Designing a minibinder against an XRE family regulator

A tryptophan, the only one in the target, sat near one end of the binding site, a stretch of helical surface with hydrophobic side chains bordered by charged ones. The target was an XRE family transcriptional regulator from Bacteroidales, and the binder was a helical protein of 94 residues. All structures and binding effects described here were computed, and none was measured.

Target sequence: MKFCDYIRQHRESLGLAQKELAEVLSVDVPMYSRYERGQRPLKEEHIPILASKLKVDCGELRKMWIADKVLSVVNEEEDASDILNIVAENINDGKKSDYGN

Starting binder: SEEKLLRVVDKLFEKLPDPENQAWIFKNVFVPAVLNVGGLTKEDEKELKKIVDDFKKDYDNKKLSKEERLKKMKKHYYKLVKLASRLKKRKESQ

Predicted structure:
Amino acid sequence: MKFCDYIRQHRESLGLAQKELAEVLSVDVPMYSRYERGQRPLKEEHIPILASKLKVDCGELRKMWIADKVLSVVNEEEDASDILNIVAENINDGKKSDYGN
Amino acid sequence: SEEKLLRVVDKLFEKLPDPENQAWIFKNVFVPAVLNVGGLTKEDEKELKKIVDDFKKDYDNKKLSKEERLKKMKKHYYKLVKLASRLKKRKESQ
């Protein structure tokens, strides 16, 4: 799951409008919409504020944000980084190596 | 390619100039990526362990400024990239 999709799904599950998130992040609604559509990267300082508003663990959200930044940089350099993409994508999917634990 | 991966490292340090973020990426992304290339001999495993140990030493070194720490940490990233490239070339030649 992409980082922006994770953010959007959690906002929708709480019944929050994009305007409410734009307000706490101190951005206008069009800019927040770009964050959710993956058209502009969220800033690191946004992560604690976003985690609080979406009621998600800040540490886990920060890990997903970092993995997304790695994916972005790797994709700019078309290379043998398929392995880096796989590792970073697994982090963003929230999957554990073993099920049920 | 090695050159592209070295540029990835440079961009990551430019975009995330924080030792904590870089330590997390090193441990949770780059080291696992090297292991996933596979084909490590006992000598390669020793080399990887030394790179990891030296990285941790520099990250934990309280006598270094933030910039000095990041510079030393980045050199260890380069060592990982070179190891990964060597492993990949070895597999391609088999």

In the starting model, the binder's first helix laid V8 and L12 against target V70, V73 and V74, while its R7 and K11 paired with target glutamates. Binder L16, in the following loop, touched the target's tryptophan, W65. The second helix placed N21 by target E44 and R62, and W24 against target K63, I66 and I91.

The first design combined V8A and E20L, and the prediction was a large loss. Binder V8 had rested against target V73, V74 and E77, whereas E20, in the second helix, had no steady partner. The new complex could not be modelled reliably. Alanine may have been too small to cover the target valines.

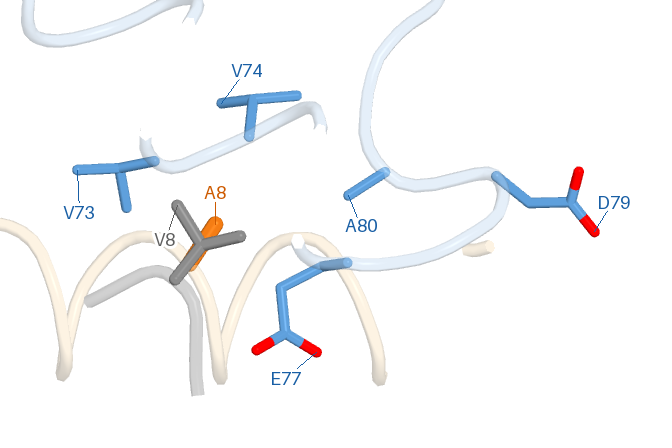
V8A near target V73, V74 and E77, with the old side chain gray, the new one orange and target residues blue. Throughout, dashed lines are the polar contacts of just the one model drawn; only those that persist from model to model count as bonds in the text.

L5A with F30H came out behind in the prediction. Binder L5, in the first helix, had touched target S81, and F30, in the second, had touched target L84. Neither replacement held a steady contact, suggesting that useful nonpolar surface had been removed.

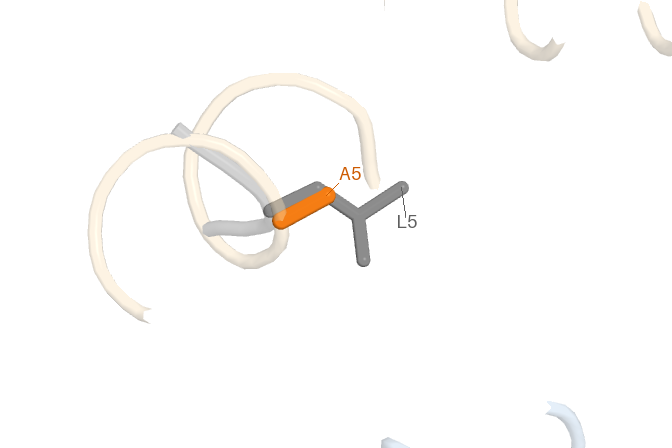
L5A, with the old binder laid onto the new pose and no target residue near enough to draw.

L16Y and N21K together were predicted to be strongly deleterious. No dependable binding arrangement remained to replace the contacts of binder L16 with target W65 and binder N21 with target E44 and R62. Tyrosine may have fitted poorly, or R62 may have repelled the lysine.

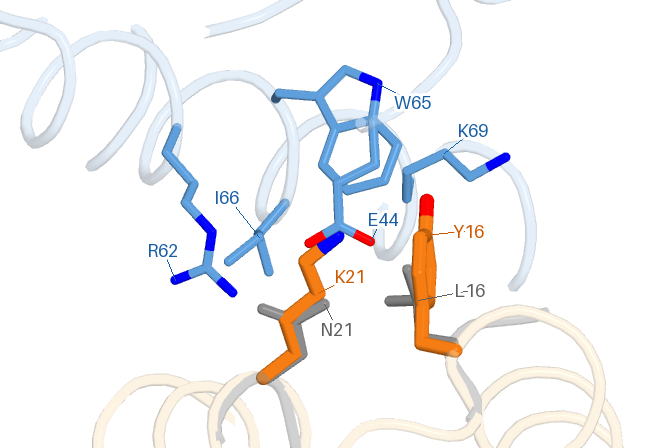
L16Y and N21K laid onto the earlier pose, near target E44, R62 and W65.

A large predicted loss followed from L16N with F30Y. Both mutations added polar groups where the binder had made hydrophobic contacts, at target W65 and L84. Burying such groups without hydrogen-bond partners is costly, although the model was too uncertain to confirm that explanation.

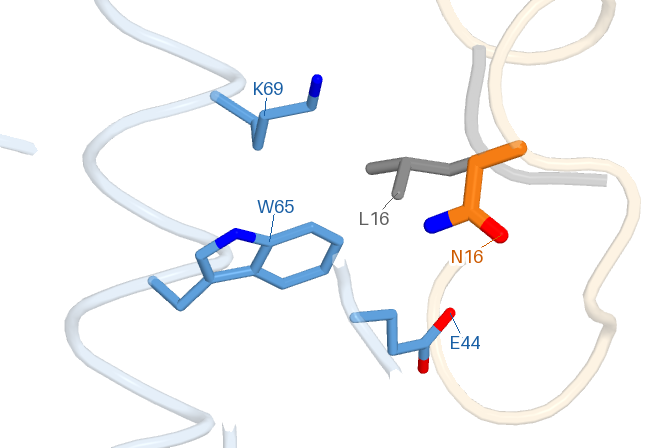
L16N laid onto the earlier pose, near target E44, W65 and K69.

N28T and A33V, both in the second helix, were predicted to be harmful. Binder T28 made a backbone hydrogen bond with target N90, where asparagine had only grazed V87 and I91, and position 33 moved from target L84 to I86. The binder shifted, separating its V8 from target V73 and its W24 from I91, which may have outweighed the new contacts.

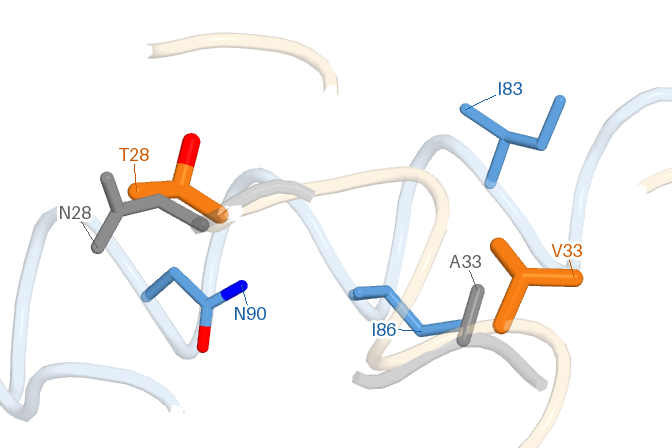
N28T and A33V near target I83, I86 and N90, with the old binder laid onto the new pose.

R7K with K88A was predicted to be neutral and was not kept. Binder K7 still lay against target E77 but lacked the arginine's salt bridge. Position 88, in the fourth helix, had no steady contact either way. A new hydrogen bond from binder N36 to target Y99 may have compensated.

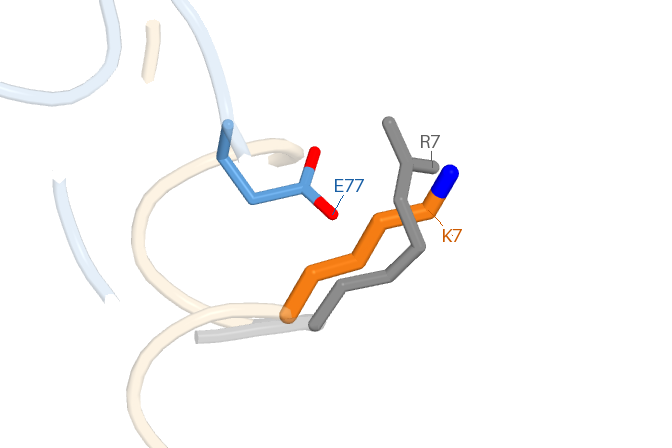
R7K beside target E77.

V8I and P32K gave a predicted loss. Binder I8 kept target V74 and E77 but let go of V73. In the second helix, K32 leaned on target N90, where proline had brushed V87. The binder also moved, breaking the hydrogen bond from its N21 to target R62, so the cost may have arisen partly away from the mutations.

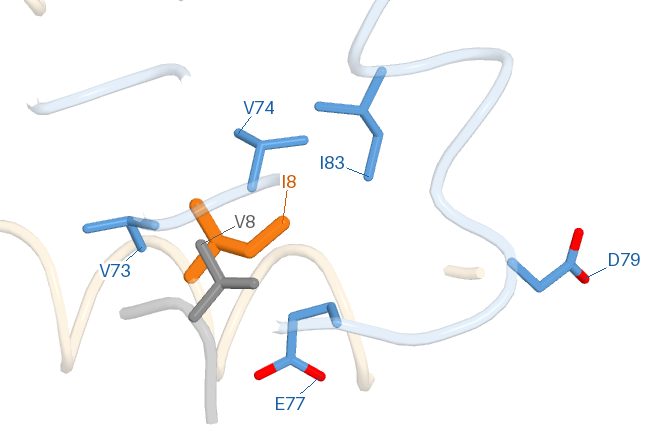
V8I near target V73, V74, E77 and I83.

The design carrying L16E and N21R came out far behind in the prediction, and the binder could not be placed with confidence. A charge replaced the leucine that had covered target W65, and an arginine replaced the asparagine bonded to target R62. Either mismatch could have been responsible.

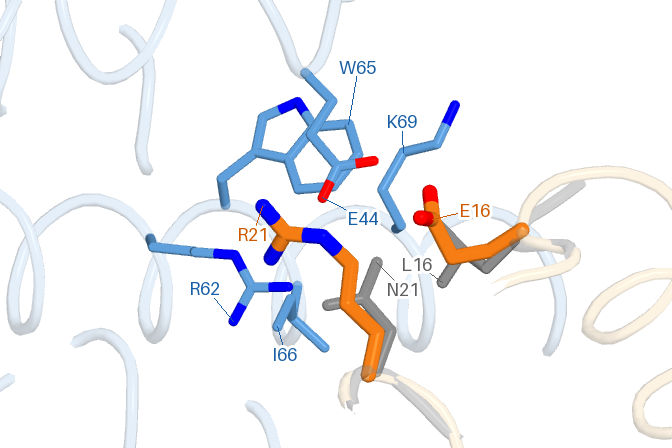
L16E and N21R laid onto the earlier pose, near target E44, R62, W65 and K69.

V8I with D18F was predicted to be very harmful. Binder V8 had sat on target V73 and V74, while the loop residue D18 had no steady contact. No reliable complex emerged. V8I had done less damage alongside P32K, so the accompanying mutation seemed to matter, but the contacts did not show why.

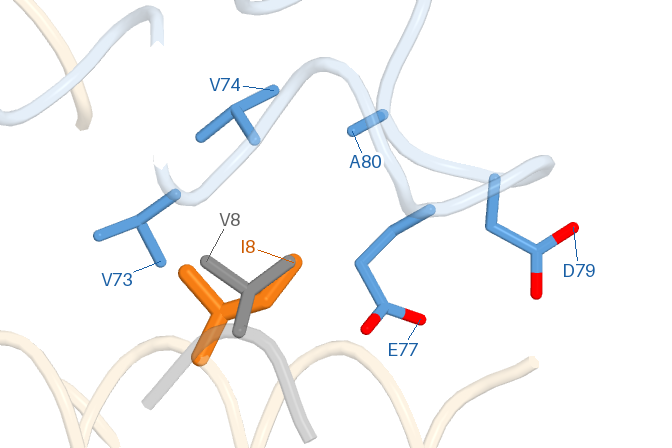
V8I near target V73, V74, E77 and A80.

For S1E with N21G, the prediction was a large loss, with no trustworthy structure. Binder S1, at the chain's start, had only skimmed target D79 and A80. Glutamate there may have been repelled by D79, while glycine removed the side chain bonded to target E44 and R62 and may have loosened the second helix.

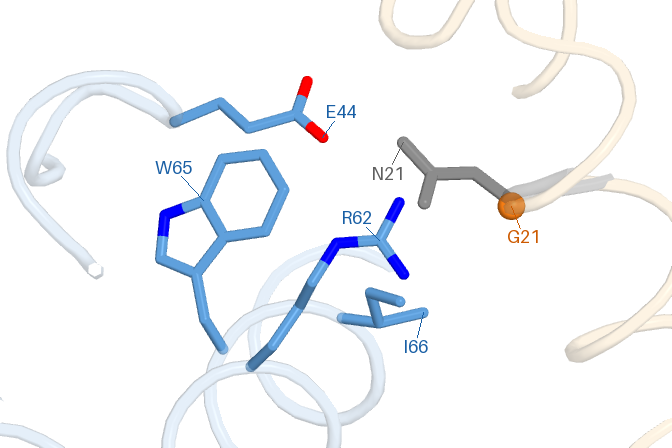
N21G laid onto the earlier pose, near target E44, R62, W65 and I66.

L5V and K11Q were predicted to be strongly deleterious, leaving the binder's position uncertain. Its L5 had touched target S81, and its K11 had lain across target V73 while forming salt bridges with E76 and E77. Uncharged glutamine could not reproduce those bridges, a plausible source of the loss.

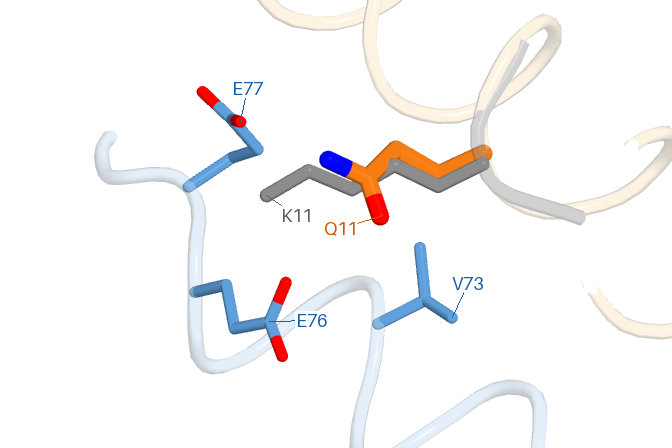
K11Q beside target V73, E76 and E77.

K11V with L16K fell far behind in the prediction and yielded no convincing complex. The binder lost a positive charge beside target E76 and E77 and acquired one where leucine had met W65. Its net charge was unchanged, which suggested that the placement of side chains mattered.

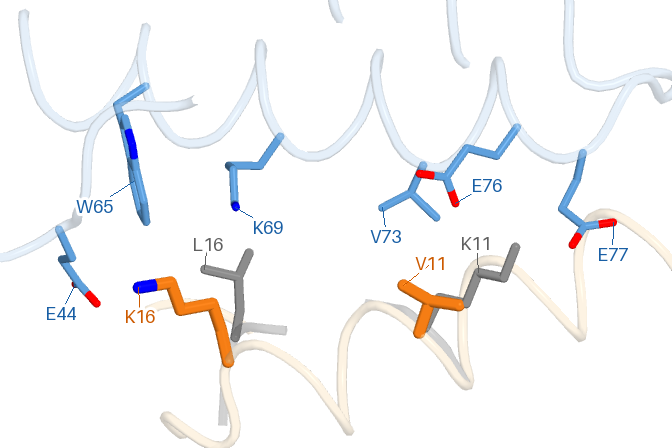
K11V and L16K laid onto the earlier pose, near target W65, K69, E76 and E77.

N21D and V29A brought a predicted gain, replacing the starting binder as the best design so far. Binder D21 exchanged the hydrogen bonds to target E44 and R62 for a salt bridge with R62 and contact with I66. Further along the second helix, where valine had made only glancing contacts, A29 settled against target I91 and made a backbone hydrogen bond with N90. The binder shifted, bringing its L5 and V8 onto target L84. Charge pairing, a closer fit or both may have helped.

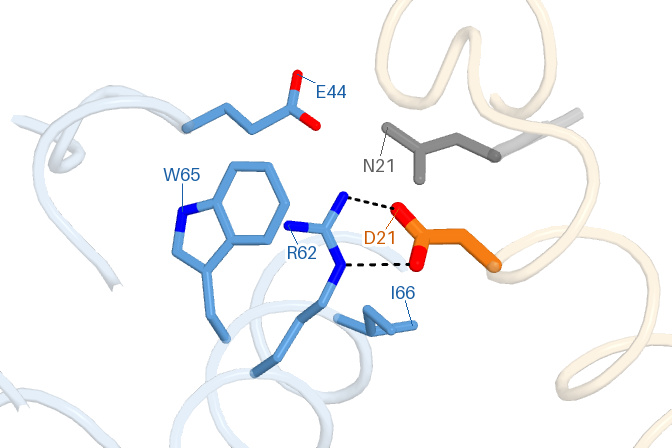
N21D near target E44, R62, W65 and I66.

Added to that design, R7D and V8L produced a large predicted loss. Binder R7 had paired with target E77, and V8 had fitted among target V73, E77 and L84. The new model was unreliable, but aspartate probably faced repulsion from E77, and leucine may have had an unsuitable shape.

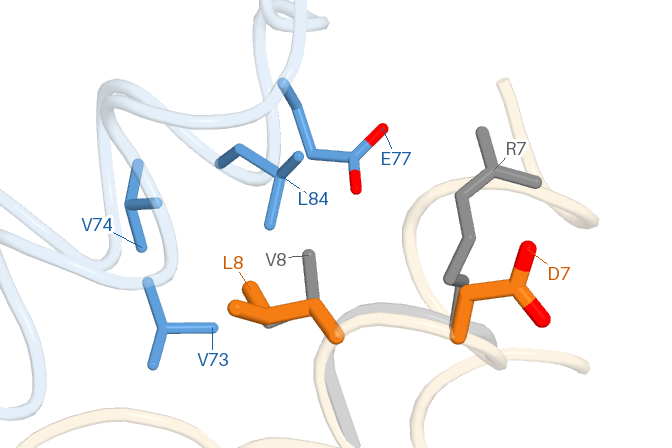
R7D and V8L laid onto the earlier pose, near target V73, E77 and L84.

N36K with L48F was predicted to be beneficial, and both were carried forward. Binder K36, in the second helix, preserved the contact with target I86 and added a hydrogen bond to N90, plausibly thanks to lysine's longer reach. Position 48, in the third helix, had no steady target contact before or after, though an indirect contribution remained possible.

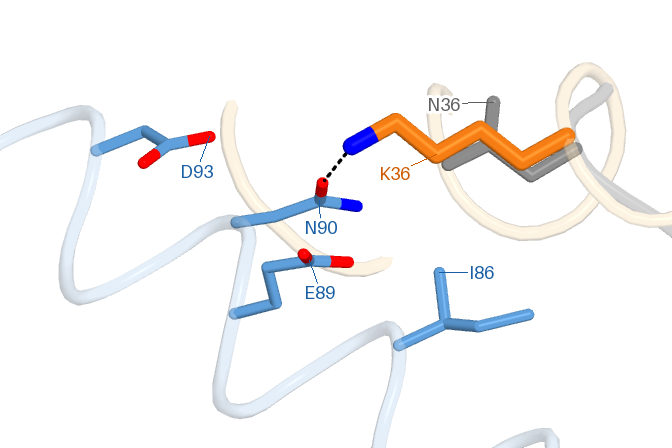
N36K near target I86, E89, N90 and D93.

D18Q and E20D came out ahead in the prediction and joined the best design so far. Binder D18 had by now formed a salt bridge with target R62, but lay close to the negative E44. Glutamine gave up the bridge and hydrogen-bonded to E44, presumably relieving repulsion. Binder D20 touched target Y99, where glutamate had no steady partner, and binder D21 and W24 also engaged that tyrosine.

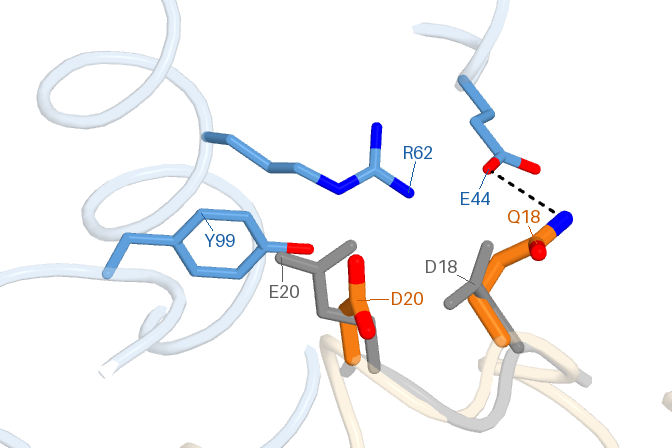
D18Q and E20D near target E44, R62 and Y99.

A33M with V81W was predicted to be harmless but offered no gain, and was not kept. Binder M33 extended its contact from target I86 to I83 and V87, and W81, in the fourth helix, newly reached I83. Meanwhile binder L5 lost target I83 and L84, and V8 lost V73, so the added bulk apparently just redistributed the packing.

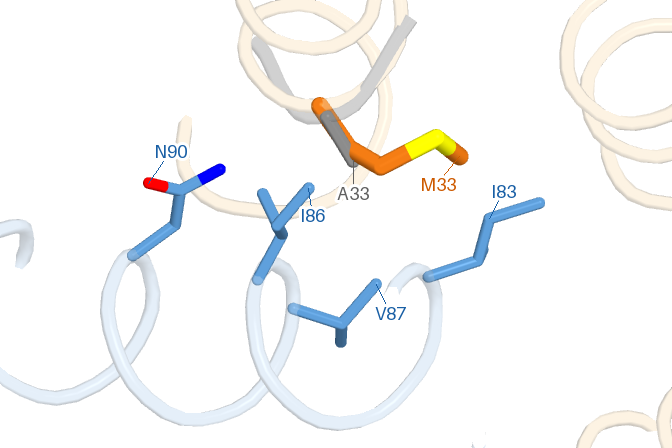
A33M near target I83, I86, V87 and N90.

V8I with N28D was predicted to be deleterious. Binder I8 retained valine's partners, target V73, E77 and L84. Binder N28 had touched target G94 and hydrogen-bonded to S97, whereas D28 merely grazed N90. The salt bridge from binder R7 to target E77 also disappeared, so neither mutation could be blamed alone.

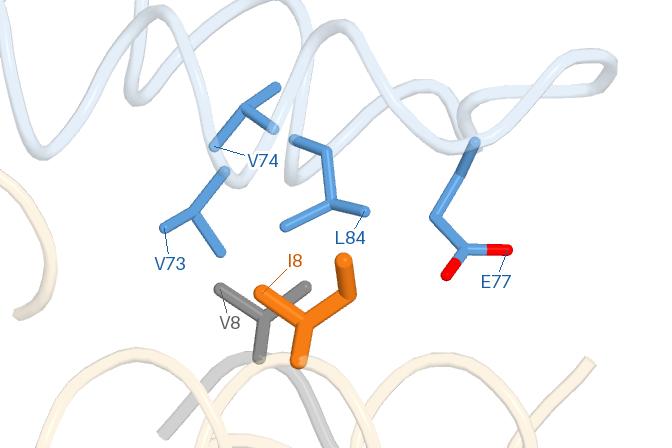
V8I near target V73, V74, E77 and L84.

The best design overall carried D18Q, E20D, N21D, V29A, N36K and L48F, and came out far ahead of the start in the prediction, with a confidently modelled interface.

Final binder: SEEKLLRVVDKLFEKLPQPDDQAWIFKNAFVPAVLKVGGLTKEDEKEFKKIVDDFKKDYDNKKLSKEERLKKMKKHYYKLVKLASRLKKRKESQ

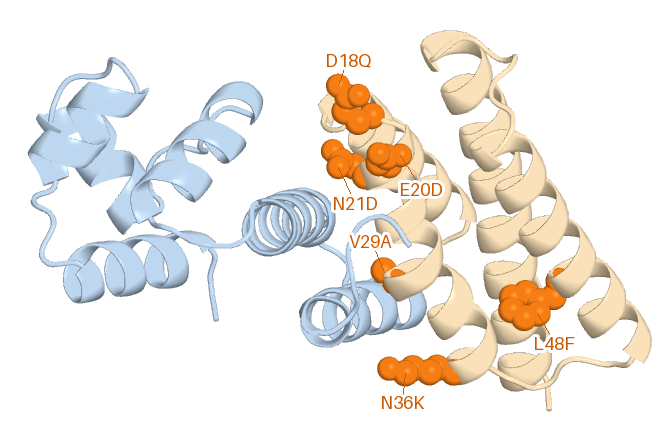
The final complex, with the target pale blue, the binder pale orange and side chains that differ from the start as orange spheres.

The predictions favored a hydrophobic binder face with polar edges matched to their neighbours. Binder L5, V8 and L12 covered target V70, V73, I83 and L84, while L16 met target W65, and W24 and I25 gathered around target I66. At the edges, the favored binder had positive residues at 7 and 11 for target E76 and E77, aspartate at 21 for R62, and a neutral amide at 18 for E44. Along the second helix, it had aspartate at 20 by target Y99, asparagine at 28 by S97, a small residue at 29 against I91, and lysine at 36 reaching N90.

The predictions argued against replacing binder V8, L16 or F30, removing the positive charge at 7 or 11, or putting a basic residue or glycine at 21. Because every mutation came with a partner, these preferences for single positions remained inferences.